# Reading a nanobody interface on UPF0102 protein SapgrDRAFT_0318

The surface this nanobody covers on its bacterial target, UPF0102 protein SapgrDRAFT_0318, combines one face of a helix, part of a strand and neighbouring loops. It mixes aromatic and other nonpolar side chains with several acidic ones.

Target sequence: MAKHHKIGILGEKMALEYLLKQGYQLKAKNWRYGRAEIDLVVFKENILVFVEVKTRKNAAFGPPELAVTQKKQQLLFEAAAAYMHAENYEEEIRFDVIAIQLSAHEAIKHFEDAFFPIWDGNTN

Starting nanobody: EVQLVESGGGLVQTGDSLRLSCAASGSDLRYHLMAWFRQAPGKQRELVARVIGKGRKYYADFAKVRFTISRDTAKQTVYLQMSSLRPEDTAVYYCAVGYGGDTYWGQGTQVTVSS

In silico complex, binder last:
């Protein structure tokens, strides 16, 4: 398989281990709805959190690389709504980004409430 | 087929309050992203507020203090409570929902604030 898929799988494993250590409860991995997939769904302190994991092997992340595109954000909101429906969950939610650099000193950065984007169809 | 029906607009005076309603039907939309937009004469449509579920809300800067979005998920209805209305709030107010990768719009409700 492509090298990028193996790097992504490792990054998701590291993100989950990090979140568990921070006190999050795992609710789902690779939750799929239609064409959308949420990497991790976790829960802590009455907030359901949908997590996008971004992984790089060698380079540090800059701000553009941490962005989630508006199209992807809309798909993630749709998938989150499906998850909320399936679990009959109506309370608080949050979207987080976890950035992982697989360099020699593996670094994990957790961006809470990383996006709540302007809805692309909203602005015309 | 998703349908959105706005109501509650009208002619009011500066300082008045109005409550807009948007009823959604045609699909199970209880958990989907719903929003209010407005379009004033000669201007582009702009976001007013949006909500996911019962608690995840966002407001444009001009709306943060004077407007409140809320939602009755069982009725698939979203509300916009507007207070301390000003002439610059005059616009057609639209309800929107994101479903299936597309955006669905209501036909809009006119709000006119006289000085």
């Amino acid at each position: 398989m492509a090298k990028h898929h193996k790097i992504g799988i490792l990054g998701e494993k590291m993100a989950l281990e990090y979140l568990l250590k921070q006190g999050y409860q795992l609710k789902a991995k690779n939750w799929r709805y239609g064409r959308a997939e949420i990497d991790l769904v976790v829960f802590k302190e009455n907030i359901l959190v949908f997590v996008e994991v971004k992984t790089r092997k060698n380079a540090a992340f800059g701000p553009p690389e941490l962005a989630v595109t508006q199209k992807k954000q809309q798909l993630l909101f749709e998938a989150a709504a499906a998850y909320m429906h399936a679990e009959n969950y109506e309370e608080e939610i949050r979207f987080d980004v976890i950035a992982i650099q697989l360099s020699a000193h593996e670094a994990i950065k957790h961006f809470e409430d990383a996006f709540f984007p302007i809805w692309d169809g909203n602005t015309n | 087929e998703v349908q959105l029906v706005e109501s509650g607009g009208g002619l009011v005076q500066t300082g008045d309050s109005l409550r807009l309603s948007c009823a959604a039907s045609g699909s199970d939309l209880r958990y989907h992203l719903m929003a209010w937009f407005r379009q004033a004469p000669g201007k582009q449509r702009e976001l007013v507020a949006r909500v996911i579920g019962k608690g995840r809300k966002y407001y444009a800067d001009f709306a943060k203090v004077r407007f409140t979005i809320s939602r009755d998920t069982a009725k698939q209805t979203v509300y916009l409570q507007m207070s301390s209305l000003r002439p610059e709030d005059t616009a057609v107010y639209y309800c929107a929902v994101g479903y299936g990768g597309d955006t669905y719009w209501g036909q809009g409700t006119q709000v006119t604030v006289s000085s």

Nothing here is measured in a laboratory: structures and outcomes alike are computer predictions. Numbering is sequential along each chain and follows no antibody scheme. Each step makes substitutions in the nanobody and is compared with the running best, which begins as the starting design and changes only where stated.

## Step 1: R50Q and G55E

In CDR2, R50 lies against target F116 and hydrogen-bonds to the backbone of F116 and P117, while G55 grazes target E92. What do glutamine and glutamate do here?

Result: Predicted binding is unchanged. Q50 hydrogen-bonds to the backbone of target P117 and W119, which may replace arginine's bonds. E55 makes no lasting contact.

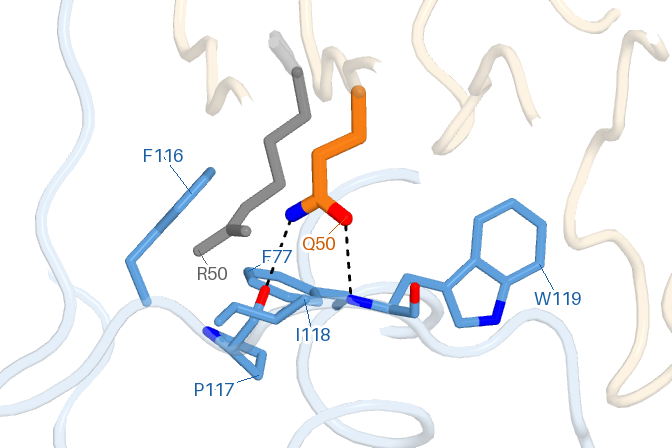
R50Q beside target F116, P117 and W119, with the old side chain gray, the new one orange and target residues blue. Throughout, dashed lines are the polar contacts of just the one model drawn; some don't hold up in repeat predictions, and the text doesn't count them.

## Step 2: I52P and V97W

I52 in CDR2 rests on target F77, I93 and F116, and V97 in CDR3 brushes target W119. How does a proline and tryptophan pair fare?

Result: The variant is predicted to bind worse, with no reliable placement on the target. Proline may distort CDR2, or tryptophan may crowd its surroundings; the effects cannot be separated.

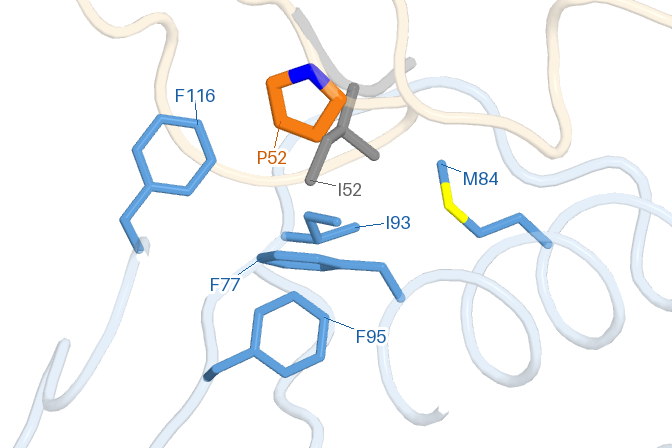
I52P, overlaid on the earlier pose, with target F77, I93 and F116.

## Step 3: T103L

T103 in CDR3 both touches and hydrogen-bonds to target W119. What happens with nonpolar leucine?

Result: The model finds binding about equally likely. L103 still packs against W119 without the hydrogen bond, suggesting that this bond is dispensable.

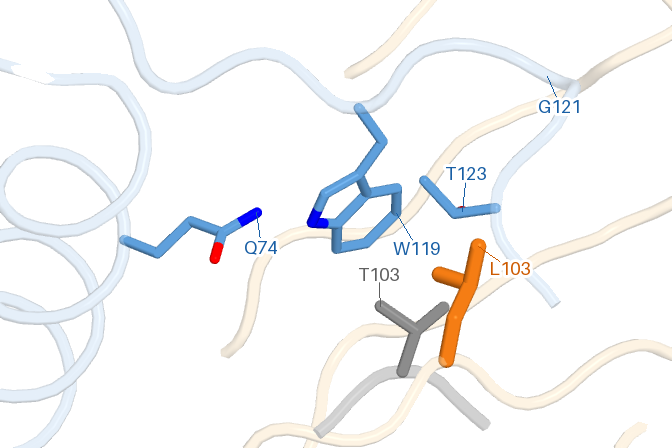
T103L near target W119, G121 and T123.

## Step 4: K54S

K54 in CDR2 meets target E90 through packing, a salt bridge and a hydrogen bond between backbones. What follows from shortening it to serine?

Result: Predicted binding is reduced, and the pose becomes uncertain. Serine could keep a backbone bond, so the loss probably reflects lysine's reach and positive charge beside this acidic loop.

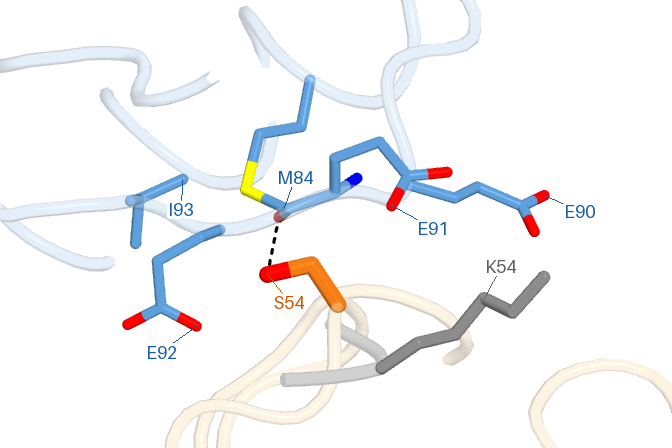
K54S beside target E90, E91 and E92.

## Step 5: R30G

R30 in CDR1 hydrogen-bonds to H85 on the target helix. What does removing its side chain do?

Result: There is no appreciable predicted change. G30 has no stable contact, so the arginine's bond seems to add little in this design.

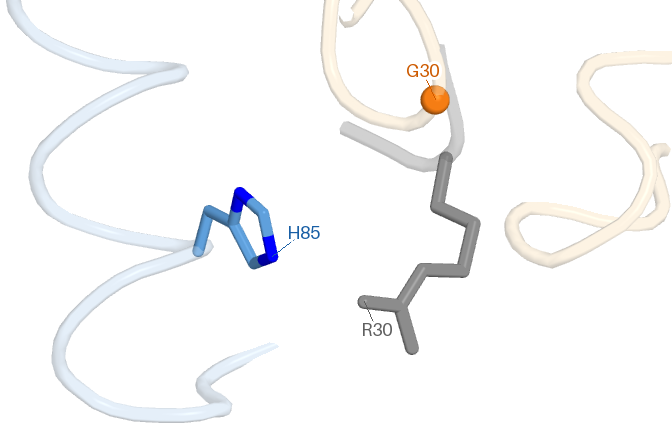
R30G with target H85.

## Step 6: D102Q

D102 in CDR3 only skims target Q74. What is the effect of neutral glutamine?

Result: Predicted binding holds level. Q102 keeps no consistent contact, as fits a position at the margin of the interface.

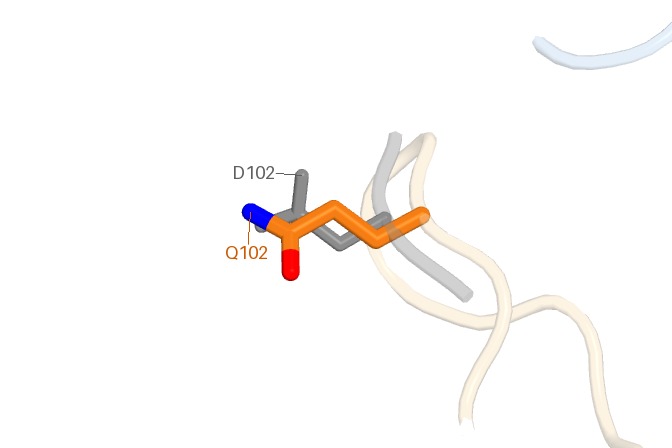
D102Q, with no target residue near enough to be drawn.

## Step 7: L33N and Y58H

L33 in CDR1 sits against target F77 and W119, and Y58 in CDR2 against target F116. How do asparagine and histidine compare?

Result: This is a predicted loss, and the model settles on no dependable pose. Both substitutions put smaller, more polar groups against aromatic rings, and either could be responsible.

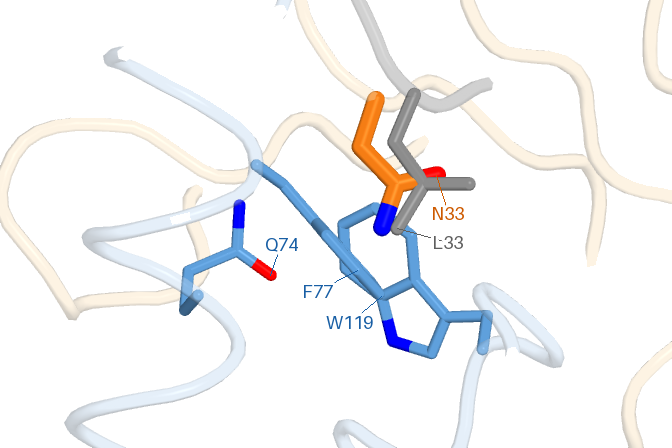
L33N with target Q74, F77 and W119.

## Step 8: L33A and G98N

L33 again starts against target F77 and W119, while G98 in CDR3 has only fleeting contact with W119. What do alanine and asparagine bring?

Result: The pair is predicted to bind better and becomes the running best. A33 keeps both aromatic contacts, and N98 packs against target I118 and W119. Nanobody L47 and R50 also pick up W119. Less bulk at 33 and more at 98 may seat the tryptophan better, though neither substitution is tested alone.

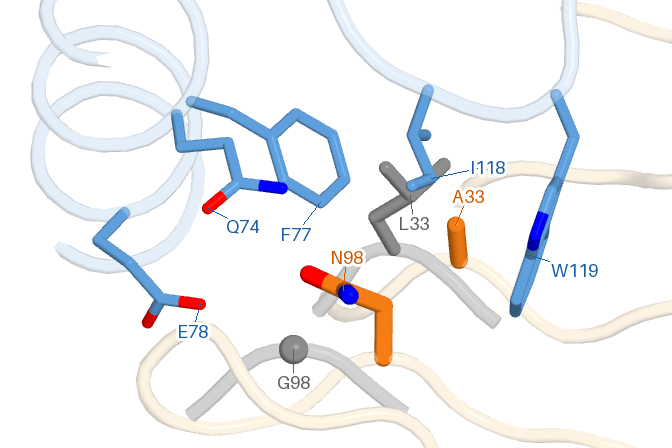
L33A and G98N with target F77, I118 and W119.

## Step 9: I52V and G55D

I52 lies on target F77, I93 and F116, and G55 lightly touches the target's E90, E91 and E92. What comes of valine and aspartate?

Result: Predicted binding is greatly reduced, with no trustworthy pose. Valine may underfill the nonpolar patch. Aspartate could be repelled by the glutamates, but G55E is tolerated in step 1, so charge alone is a doubtful explanation.

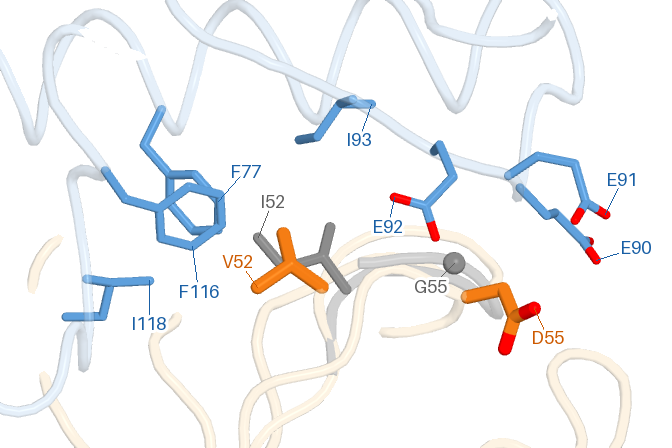
I52V and G55D, overlaid on the earlier pose, with target F77, I93 and E90 to E92.

## Step 10: Y31S and K54T

Y31 in CDR1 spreads across target A81, M84, H85 and N88 to E90, hydrogen-bonding to N88. K54 holds its salt bridge and backbone bond with target E90. How do two small hydroxyl side chains perform?

Result: By the model, the variant is far less likely to bind, and its placement is unresolved. Losing lysine probably contributes, as in step 4; the share due to S31 is unknown.

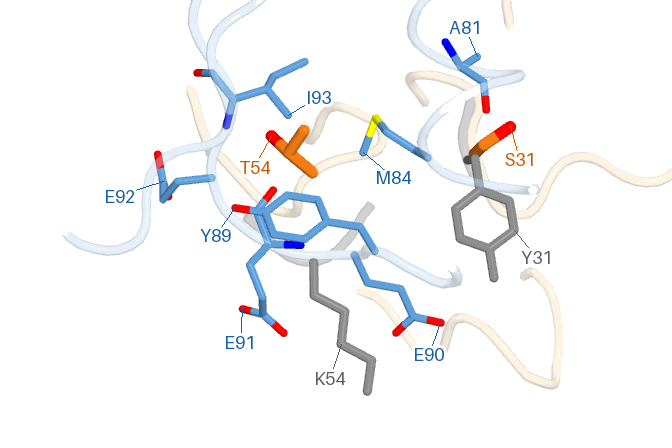
Y31S and K54T, overlaid on the earlier pose, with target A81, M84 and E90.

## Step 11: V97A and N98D

In CDR3, V97 grazes target W119, and N98 packs against target I118 and W119. What changes with alanine and aspartate?

Result: Predicted binding stays about the same. A97 remains marginal, while D98 keeps asparagine's contacts and adds target F77. With the two so alike in shape, size may matter more than charge at 98.

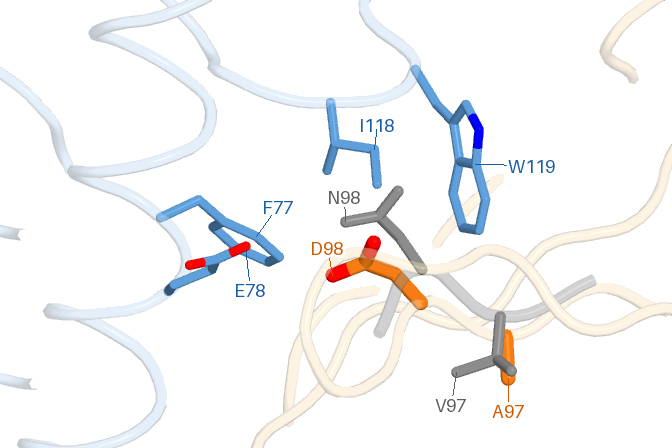
N98D and V97A with target F77, I118 and W119.

## Step 12: R50D

R50 now leans on target F116 and W119 and hydrogen-bonds to the W119 backbone. What does reversing its charge do?

Result: Predicted binding is improved, and R50D joins the running best. D50 packs against W119 and hydrogen-bonds to it, while nanobody H32 gains a bond to target E78 and contact with A81. A short carboxylate can accept a bond from tryptophan's ring NH, which may explain why it does better than arginine when glutamine, in step 1's different setting, does not.

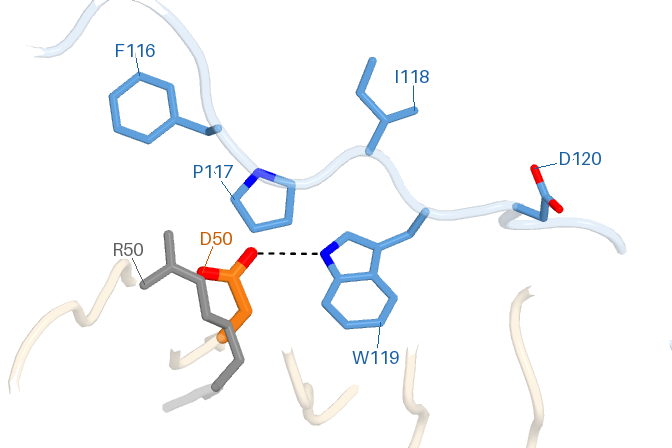
R50D beside target F116, P117 and W119.

## Step 13: D28S and I52Y

D28 in CDR1 makes glancing contact with target H85, and I52 rests on target F77, I93 and P117. How do serine and tyrosine fare?

Result: The variant is predicted to bind worse. S28 stays peripheral, and Y52 keeps isoleucine's partners while reaching target F95. Nanobody T103 loses contact with target D120, and R30 trades target H85 for E90. The ring may shift the fit, though D28S could also contribute.

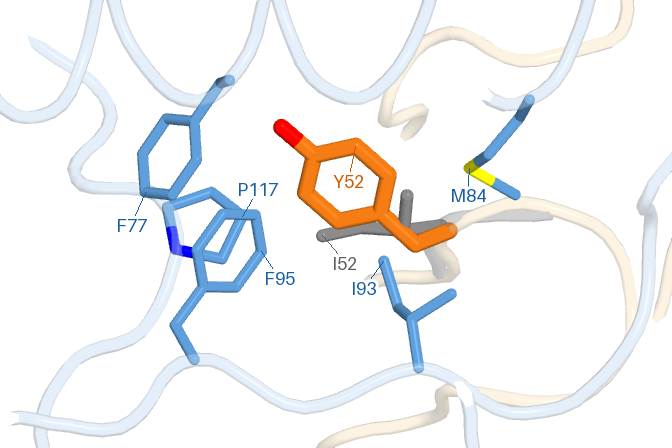
I52Y among target F77, I93, F95 and P117.

## Step 14: Y31T and G101S

Y31 covers target A81, M84, H85 and E90 and hydrogen-bonds to target N88. G101 in CDR3 skims target Q74 and E78. What is the effect of threonine and serine?

Result: A predicted gain makes this the running best. T31 keeps the helix contacts and hydrogen-bonds to the backbone of target A81, while S101 remains marginal. Nanobody I52 reaches target M84, and R30 forms a salt bridge with target E90. A compact residue at 31 may let the helix sit closer, but the gain belongs to the pair.

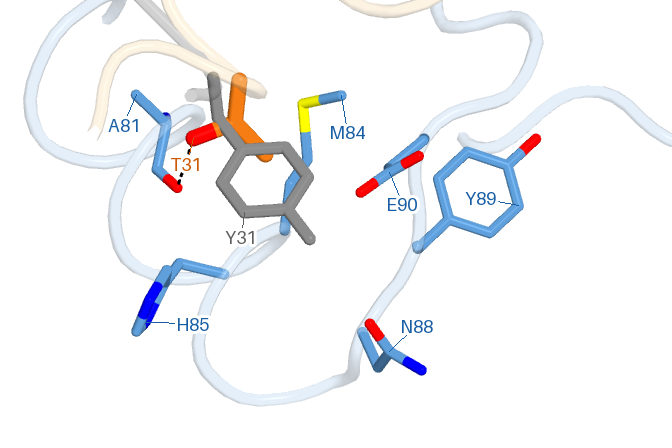
Y31T with target A81, M84, H85 and N88.

## Step 15: T31Y and I52Y

T31 lies against target A81, M84 and H85, bonded to the A81 backbone. I52 touches target F77, M84, I93 and P117. What happens with tyrosine at both?

Result: Binding is less likely, by the model. Y31 extends to target Y89 and E90 but lacks threonine's bond, and nanobody R30 loses its salt bridge. Y52 adds target F95 and bonds to the backbone of F77 and A81. These added contacts do not explain a loss; crowding by the rings is one possibility.

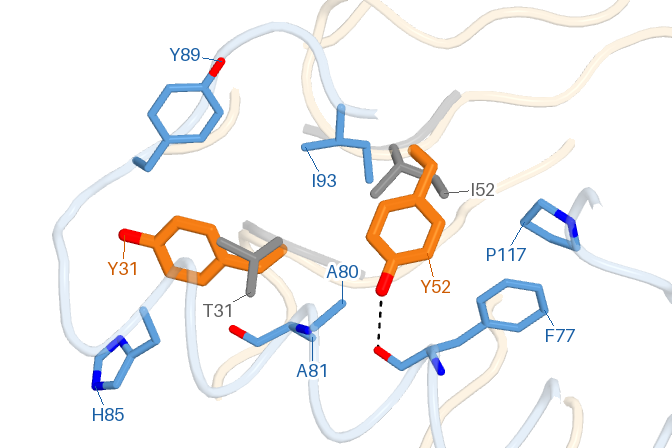
I52Y and T31Y with target F77, A81, H85 and Y89.

## Step 16: D28S and I52Y

D28 now hydrogen-bonds to target H85, and I52 sits among target F77, M84, I93 and P117. How does step 13's pair behave on this running best?

Result: The predicted loss is large, and no convincing pose emerges. D28 now has a bond to lose, and a closer fit around 52 may leave less room for tyrosine.

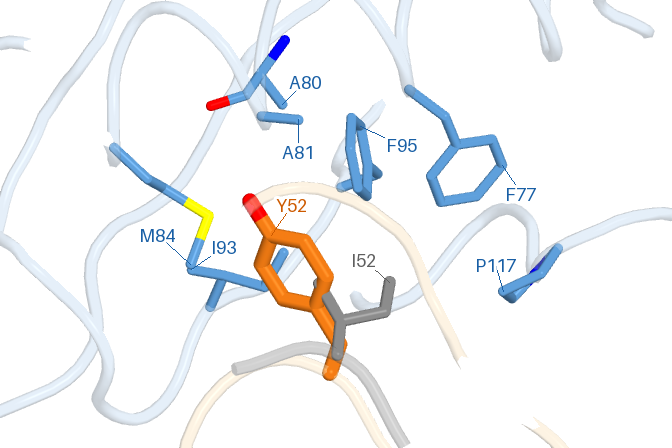
I52Y, overlaid on the earlier pose, with target F77, M84, I93 and F95.

## Step 17: D28S and G55V

D28 bonds to target H85, while G55 brushes target E90 to E92. What follows from serine and valine?

Result: The pair is predicted to bind much worse, with the pose left in doubt. The H85 bond may matter, or branched valine may strain CDR2 beside the acidic loop. Neither substitution is isolated.

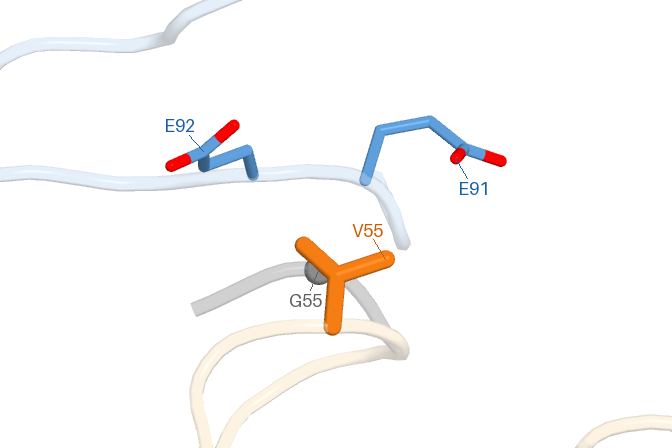
G55V near target E91 and E92.

## What this target wants from a binder

The overall best comes from step 14 and carries Y31T, L33A, R50D, G98N and G101S. It is predicted to bind far better than the starting design, with moderate confidence in the modelled interface.

Final nanobody: EVQLVESGGGLVQTGDSLRLSCAASGSDLRTHAMAWFRQAPGKQRELVADVIGKGRKYYADFAKVRFTISRDTAKQTVYLQMSSLRPEDTAVYYCAVNYGSDTYWGQGTQVTVSS

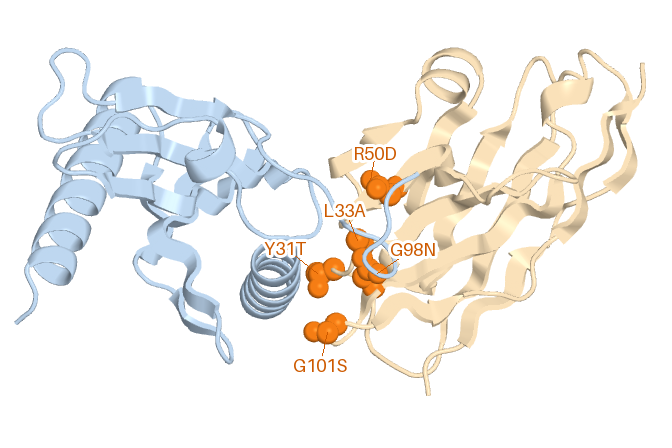
The final complex, with the target pale blue, the nanobody pale orange and side chains that differ from the start as orange spheres.

The predictions favor a close fit around target W119, supplied by nanobody A33, A35, F37, A96, N98 and T103, with D50 as a short hydrogen-bonding partner. R50D is the only predicted gain traced to one substitution. Position 98 appears to accept asparagine or aspartate.

At the nonpolar patch of target F77, M84, I93 and P117, they favor isoleucine at 52. Every variant with proline, valine or tyrosine there is a predicted loss, although each carries a second substitution. Along the target helix, the favored design has compact T31 against A81, H32 bonded to E78 and D28 bonded to H85.

Beside the target's acidic E90 and E91, the predictions favor long, positive K54, with glycine the cautious choice at 55. Nanobody positions 30, 102 and 103 look more tolerant, at least in the starting design. The changes to avoid are shortening K54, reshaping I52, making 33 and 58 more polar together, and adding bulk merely to touch more of the target.